# Mutating a nanobody against aspartate kinase

An isoleucine on a strand of aspartate kinase from Pseudomonadota offers a greasy foothold in a site rich in charged and polar side chains. The binder modelled against this site is a nanobody of 119 residues. All structures and binding effects described here are predictions from computer-built interfaces, not measurements.

Target sequence, possibly a single domain of the enzyme: MAPRIKLRLLDGAYGVARLHADASIPAWADGAGFLSISRTDDELSVVCRQERIPDDVQSDIGWNCLKLQGPFAFDETGIVLSVIEPLSTNDIGIFVVSTFDGDHLLVKSKDLEKTSELLADAGHSLV

Starting nanobody: QVQLAETGGGLVQPGGARTLSCAASESLDNLVYTGWYRQAPGKPRELVAEIMATGIAFYGDSLKGRFTISRDNAANTVNLQMNNLAPEDTALYYCNAIREEGDYSKRYWGQGTQVTVSS

Folding the sequences together gives this model.
């Protein structure tokens, strides 16, 4: 049976910042809300509340963050797929960050209303 | 391209109230976010409040409860009601807007209006 997931819109708007791969983790990243920091050989990527990202930092702003409400067992399959498939097939750009306790879905703020409709049509709900 | 004009700044006594208004050069429905930031001398610019085209509003952490952002679609303005003002609220207040521009979002700033709270 297809999962039915509750999602919660987090307070605030979000951005994705790009820094050099060997940059120190910036102090402005830390703060309220969701924070994701990923370092690769190519970049240091920071997802955080957009108001904390300095104007002179390369970034993509205007995202909203939806938390997939758990609990989820580690062996449950198709949770993220069931959420992102209706969006992807309707050309909604997204990205997902998985953590120990669950998943966070980011969508552009311009797409939030359509995202809500598509998720509801798929049997999910925003709480 | 988007022009933002702030009004309503000036001198205010502690405990007082003031409304800032920001007029946009295009319809607020075309702007994904509009809102207010502030910057005191020697301090970083901080979010005061912002409001989505859908009406969902977000506030800076230290400002919640005293400040209210609203949209006036008829006047095409974004208004900031500030209550119980204190000297730490002294700052240059900037109107801000975000517009989708094809594949990216672009931020626009007004020139700012000074609010000064003095005893």
């Amino acid at each position: 049976m297809a999962p039915r997931i509750k999602l919660r819109l987090l307070d605030g708007a979000y951005g994705v910042a790009r820094l050099h791969a060997d940059a120190s983790i910036p102090a402005w990243a830390d703060g309220a809300g969701f924070l994701s920091i990923s370092r690769t050989d190519d970049e240091l990527s920071v997802v955080c509340r957009q108001e904390r990202i300095p104007d002179d930092v390369q970034s993509d702003i205007g995202w909203n963050c939806l938390k997939l409400q758990g609990p989820f067992a580690f062996d449950e399959t198709g949770i993220v797929l069931s959420v992102i498939e209706p969006l992807s097939t309707n050309d909604i750009g997204i990205f997902v960050v998985s953590t120990f306790d669950g998943d966070h879905l980011l969508v552009k703020s311009k797409d939030l209303e359509k995202t809500s409709e598509l998720l509801a049509d798929a049997g999910h709900s925003l709480v | 391209q988007v022009q933002l004009a702030e009004t309503g700044g000036g001198l205010v006594q502690p405990g007082g109230a003031r409304t800032l208004s920001c007029a946009a050069s295009e319809s607020l429905d075309n702007l994904v976010y509009t809102g207010w930031y502030r910057q005191a001398p020697g301090k970083p610019r901080e979010l005061v409040a912002e409001i989505m085209a859908t009406g969902i509003a977000f506030y800076g952490d230290s400002l919640k409860g005293r400040f209210t952002i609203s949209r006036d679609n008829a006047a095409n303005t974004v208004n900031l009601q500030m209550n119980n003002l204190a000297p730490e609220d002294t700052a240059l207040y900037y109107c801000n807007a975000i517009r989708e521009e094809g594949d990216y979002s672009k931020r626009y700033w007004g020139q700012g209006t000074q609010v000064t709270v003095s005893s």

Numbering runs sequentially along each chain and follows no antibody scheme. Initially, the binder's CDR3 loop lies against that isoleucine, target I61, while CDR1 and CDR2 reach the target's D11–A13 loop, N64 and the helix starting at S109. The binder's framework meets target E51 and D55. Each step mutates the baseline, meaning the best design so far.

## Step 1: Y59F

Y59F leaves computed binding about the same, and the baseline stands. The CDR2 tyrosine only grazes target R49, and phenylalanine makes no lasting contact, so the lost hydroxyl appears to contribute little.

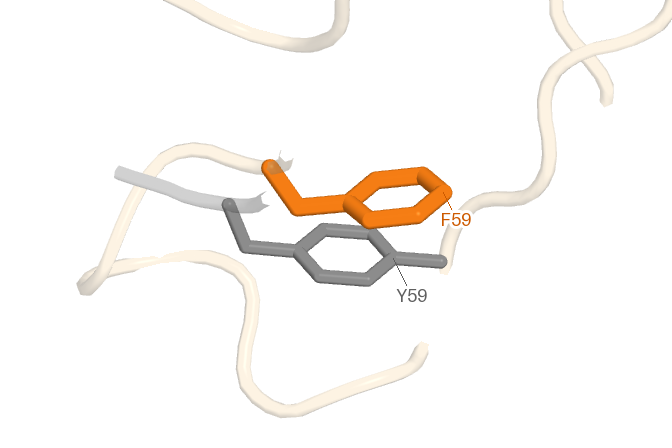
Y59F, with the old side chain gray and the new one orange; target residues, blue in these close-ups, are too distant to be drawn here. These views use one predicted model apiece and draw its polar contacts as dashes; some don't hold up in repeat predictions, and the text doesn't count them.

## Step 2: F58S+Y59N

F58S+Y59N is predicted to bind worse and is discarded. Binder F58 in CDR2 rests on target D11 and G12, where the absence of a glycine side chain lets a flat ring approach the backbone. Serine cannot cover that surface, but the mutant has no reliable pose and Y59N may share the blame.

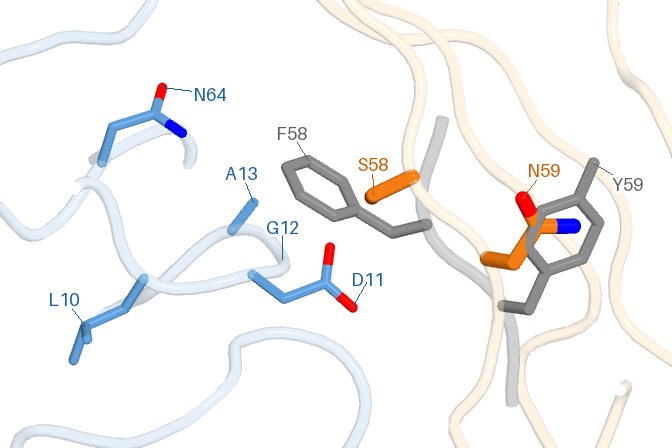
F58S+Y59N with target L10–A13 and N64.

## Step 3: F58D+E100D

Computed binding goes down with F58D+E100D, so the baseline is kept. Aspartate at 58 would bring negative charge toward target D11, while the shorter acid at CDR3 position 100 might not reach target K110. Both explanations are tentative because the complex cannot be modelled with confidence.

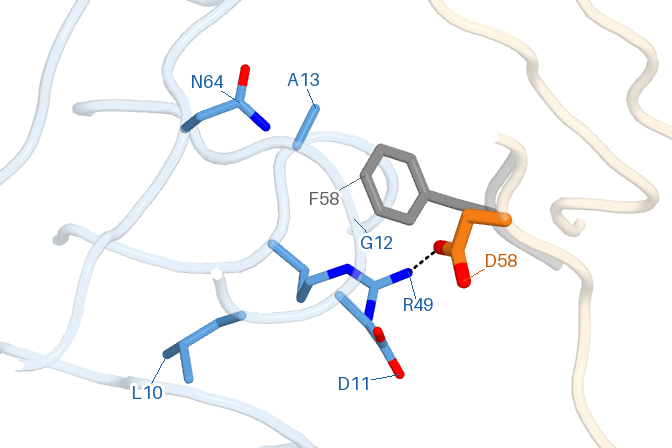
F58D with target L10–A13, R49 and N64.

## Step 4: Y33H+F58I

The predicted effect of Y33H+F58I is negative, and neither mutation is retained. Binder Y33 in CDR1 lies against target A13 and S109 and hydrogen-bonds to N64 and S109. Histidine has less reach, and isoleucine at 58 lacks a flat face. Either could matter, but the placement of this mutant is uncertain.

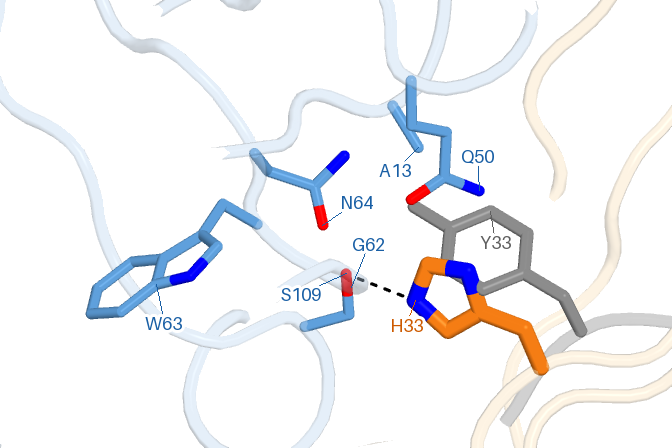
Y33H with target A13, Q50, G62–N64 and S109.

## Step 5: E100Q

E100Q is predicted to be tolerated, without displacing the baseline. Glutamine leans on target K110 just as glutamate does, which suggests that this contact depends little on the negative charge.

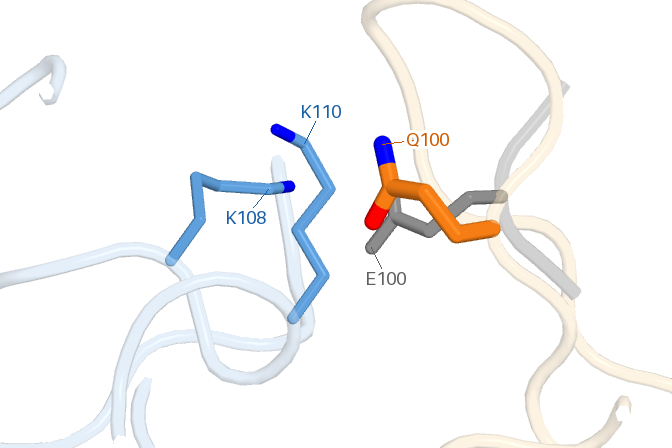
E100Q with target K108 and K110.

## Step 6: V32I+T54I

With V32I+T54I, computed binding goes up, and this design becomes the baseline. In CDR1, V32 brushes target S109 and K110, and I32 touches G62 and K110 just as lightly. In CDR2, T54 has no stable partner, whereas I54 settles against E113 on the target helix. Added nonpolar surface against the carbon stems of charged residues may help, although the two mutations are not tested separately.

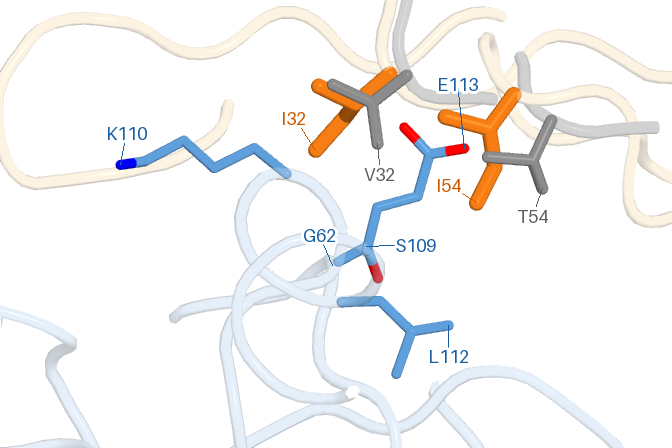
V32I+T54I with target G62, S109, K110, L112 and E113.

## Step 7: E100Q

On the new baseline, E100Q again makes no appreciable difference to predicted binding and is left out. The contact with target K110 persists. A salt bridge appears elsewhere, between binder framework D61 and target R49, but brings no evident benefit.

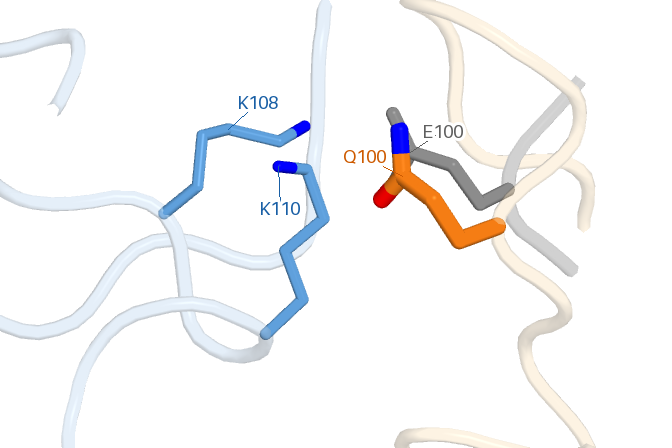
E100Q beside target K108 and K110.

## Step 8: S105A

S105A has a neutral predicted effect, so the baseline keeps its serine. This CDR3 residue packs against target I61 and hydrogen-bonds to the I61 backbone and to K108. Alanine preserves only the packing. The bonds seem dispensable, perhaps because water can satisfy the same groups.

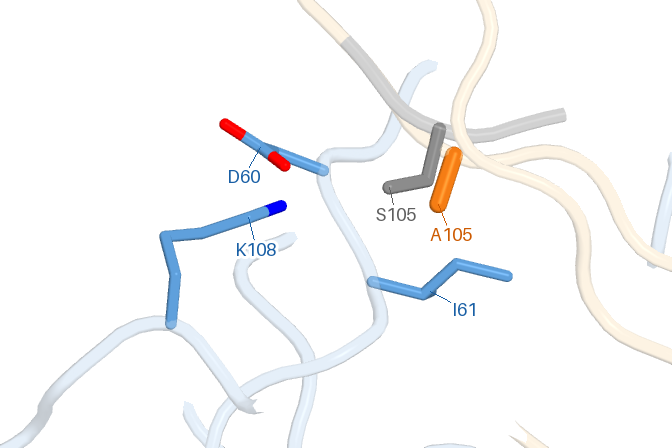
S105A with target D60, I61 and K108.

## Step 9: A53N

A53N is predicted to bind far better and is carried forward. Neither alanine nor asparagine at this CDR2 position holds a contact with the target, so the contacts do not explain the gain. An influence on the loop's shape is possible but unproven.

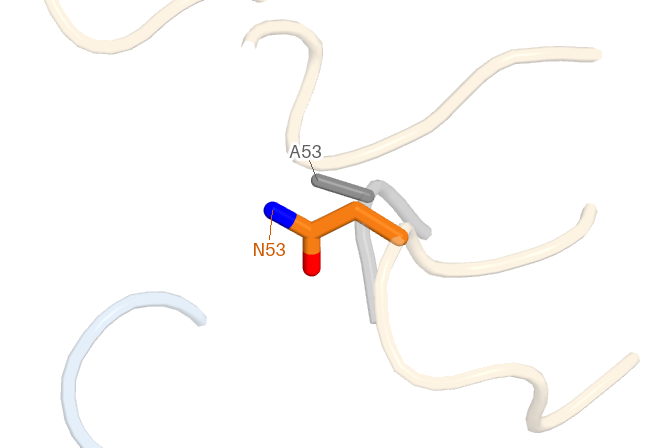
A53N, with no target residue near enough to be drawn.

## Step 10: I98Y+S105M

I98Y+S105M is predicted to be severely damaging and is dropped. Both CDR3 positions stay on target I61, with Y98 extending to Q50 and M105 to G62, but the serine's hydrogen bonds disappear. Binder I32 and E100 also lose their packing on target K110, and binder M52 leaves target N64.

New salt bridges join binder K64, E100 and R107 to target D11, K110 and D55, respectively, yet fail to compensate. The added bulk around I61 may disturb the fit across the interface.

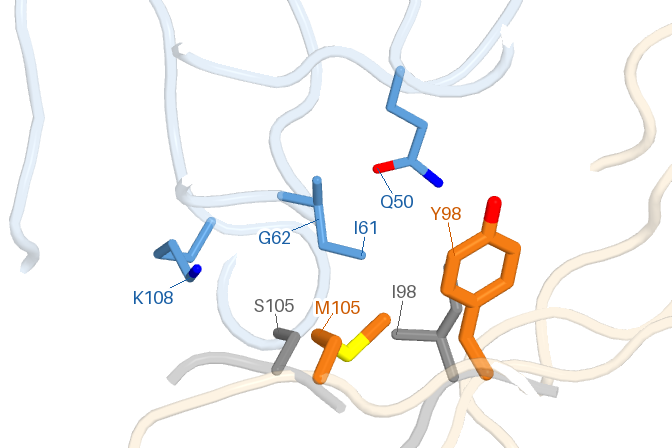
I98Y+S105M with target Q50, I61, G62 and K108.

## Step 11: A57V+F58I

Computed binding falls sharply with A57V+F58I, leaving the baseline in place. Binder A57 in CDR2 has no regular contact to lose, whereas F58 covers target D11 and G12. Removal of the ring is a plausible cause, but no dependable pose emerges and valine may also contribute.

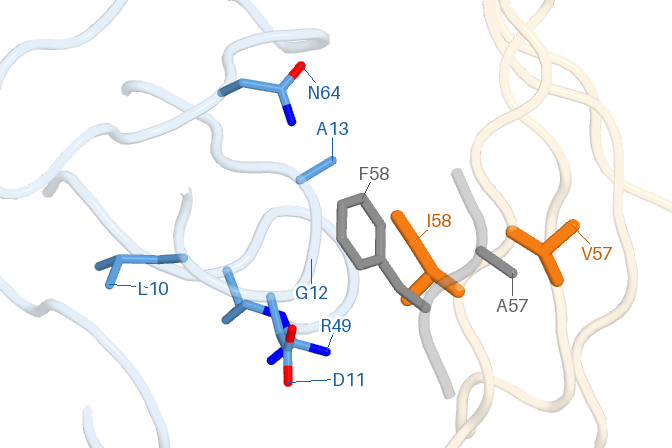
A57V+F58I with target L10–A13, R49 and N64.

## Step 12: A57L+S105T

A57L+S105T is predicted to bind much worse and is set aside. Leucine, like alanine, stays clear of the target. Threonine keeps the hydrogen bond to the target I61 backbone but loses the packing there and the bond to K108. Binder E50 is no longer close to the like-charged target E51, a relief that does not rescue the design. Poorer packing on I61 or strain in CDR2 could be responsible.

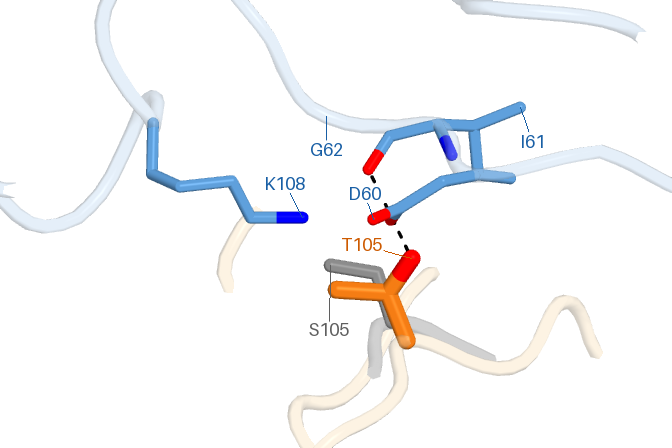
S105T with target D60–G62 and K108.

## Step 13: F58L

F58L has a strongly negative predicted effect and is not adopted. The mutant cannot be placed confidently, but here the loss traces to a single mutation. Since leucine is also hydrophobic, the target's D11–G12 surface probably favors the size and flatness of an aromatic ring.

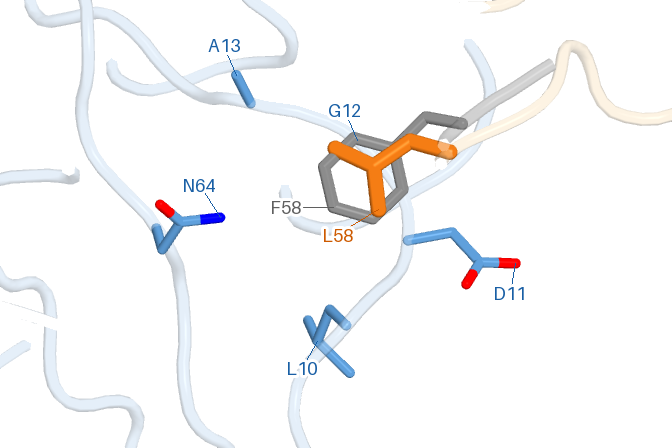
F58L with target L10–A13 and N64.

## Step 14: Y33N+M52Y

Y33N+M52Y sends computed binding steeply down, and the baseline holds. Asparagine is probably too short to reproduce the tyrosine's contacts with target A13, N64 and S109. In CDR2, flexible M52 fits against target N64, S109 and L112, where a rigid ring might crowd. Without a trustworthy pose, both remain conjectures.

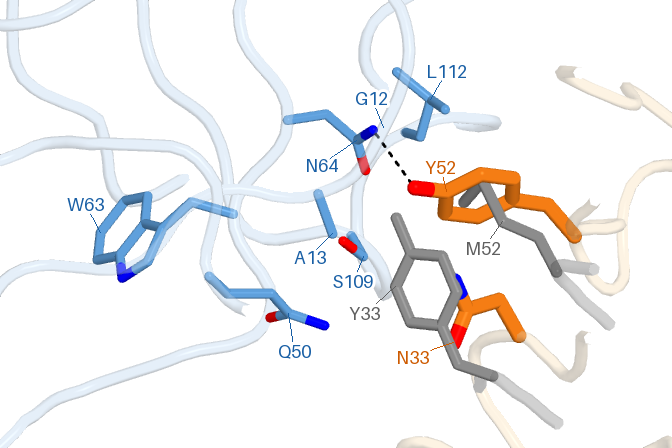
Y33N+M52Y with target G12, A13, Q50, W63, N64, S109 and L112.

## Step 15: F58Y+S105A

F58Y+S105A is predicted to be advantageous and becomes the baseline. Tyrosine keeps the ring on target D11 and G12 and adds a hydrogen bond to N64. Alanine gives up the serine's hydrogen bonds but stays against target I61. Elsewhere, binder E100 gains a salt bridge to target K108, and binder M52 loses contact with target N64.

Because S105A alone is neutral in step 8, the tyrosine hydroxyl is the likelier source of the gain, although that comparison uses an earlier baseline.

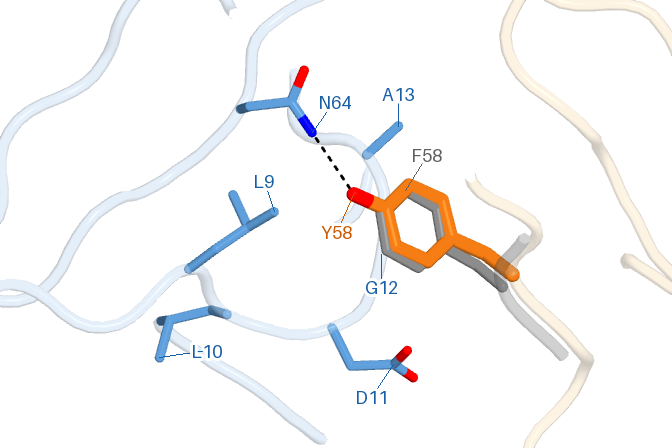
F58Y with target L9–A13 and N64.

## Step 16: E100Q

Predicted binding holds roughly level with E100Q, and the glutamate stays. Glutamine forfeits the salt bridge to target K108 while still resting on K110. The charge pair thus seems to be worth little, as is common where solvent competes for the ions.

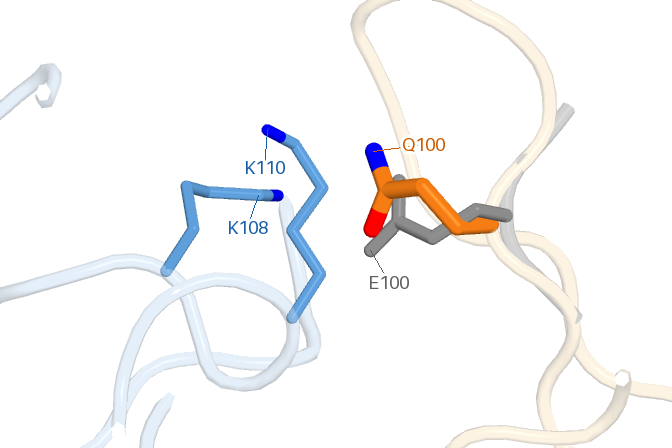
E100Q near target K108 and K110.

## Step 17: N30D

N30D produces no clear change in computed binding and is not carried forward. Neither side chain at this CDR1 position engages the target steadily, so the added charge probably has little to attract or repel.

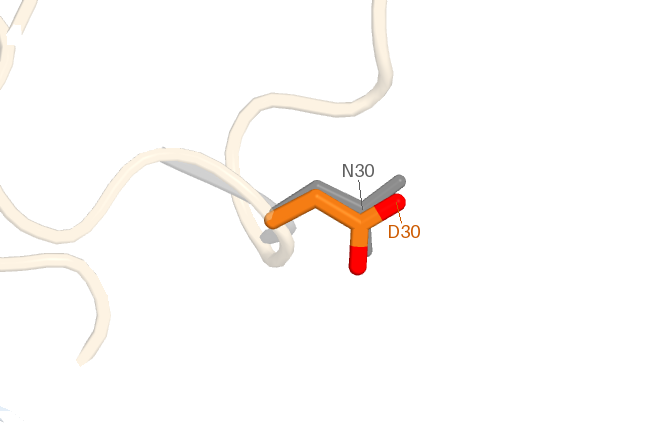
N30D, with no target residue within drawing range.

## Step 18: E50M+Y58Q

E50M+Y58Q is predicted to bind worse, so the baseline is unchanged. Methionine removes the CDR2 acid near target E51 and contacts G12. Glutamine touches target D11 and hydrogen-bonds to the backbone of L10 and G12, but lacks the ring and the bond to N64.

The nanobody also shifts. Binder Y37 and N96 now hydrogen-bond to target Q50, and binder I98 packs against it, while binder I32, R45 and L47 lose target K110, D55 and E51, respectively. The new contacts apparently do not repay these losses, and neither mutation can be blamed alone.

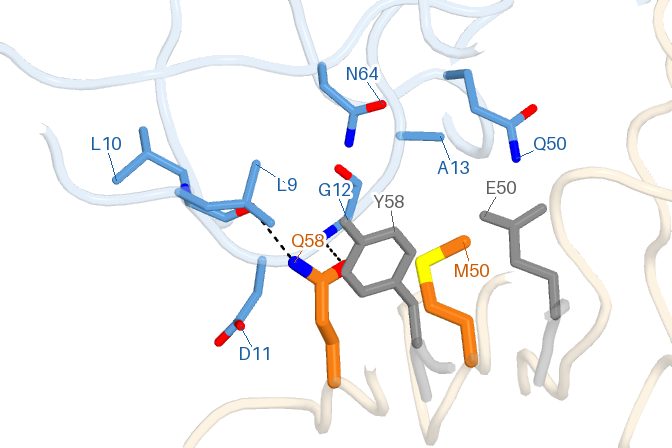
E50M+Y58Q with target L9–A13, Q50 and N64.

## The resulting design

The best design overall comes from step 15 and carries V32I+A53N+T54I+F58Y+S105A. It is predicted to bind far better than the starting nanobody, and its interface is modelled with confidence.

Final sequence: QVQLAETGGGLVQPGGARTLSCAASESLDNLIYTGWYRQAPGKPRELVAEIMNIGIAYYGDSLKGRFTISRDNAANTVNLQMNNLAPEDTALYYCNAIREEGDYAKRYWGQGTQVTVSS

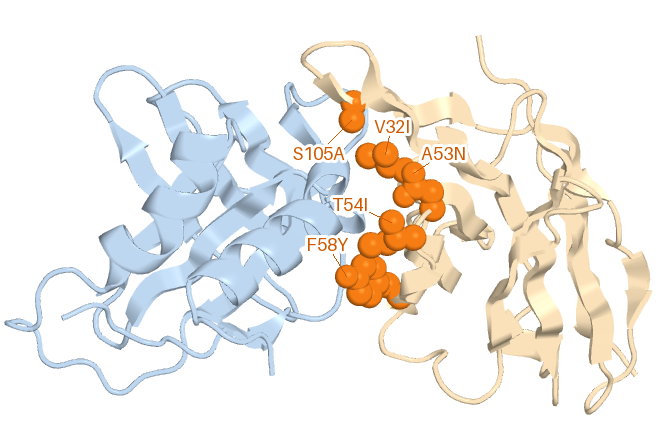
The final complex, with the target pale blue, the binder pale orange and the side chains that differ from the start as orange spheres.

## What the target wants from a binder

The predictions favor an aromatic ring at binder position 58 over the target's D11–G12 loop, probably best as a tyrosine that reaches N64. They support keeping binder Y33 against target A13, N64 and S109, and M52 against S109 and L112, although these are only changed in pairs. Around target I61, the preferred arrangement is binder I98 and R107 with a small residue, alanine or serine, at 105.

Asparagine at binder 53 is strongly favored despite having no steady contact. The isoleucines at 32 and 54 are favored as a pair, though only I32 retains a contact, with target K110, in the final model. Position 100 accepts glutamate or glutamine.

The framework completes the modelled interface, largely untested: binder Y37 and L47 lie on target E51, R45 and W109 bond to target D55, and binder D61 pairs with target R49.

The predictions chiefly warn against a nonaromatic residue at 58. Less certainly, they disfavor enlarging position 57 or crowding target I61. Extra salt bridges, or relief of the like-charge pairing between binder E50 and target E51, are not expected to make up for disrupted packing.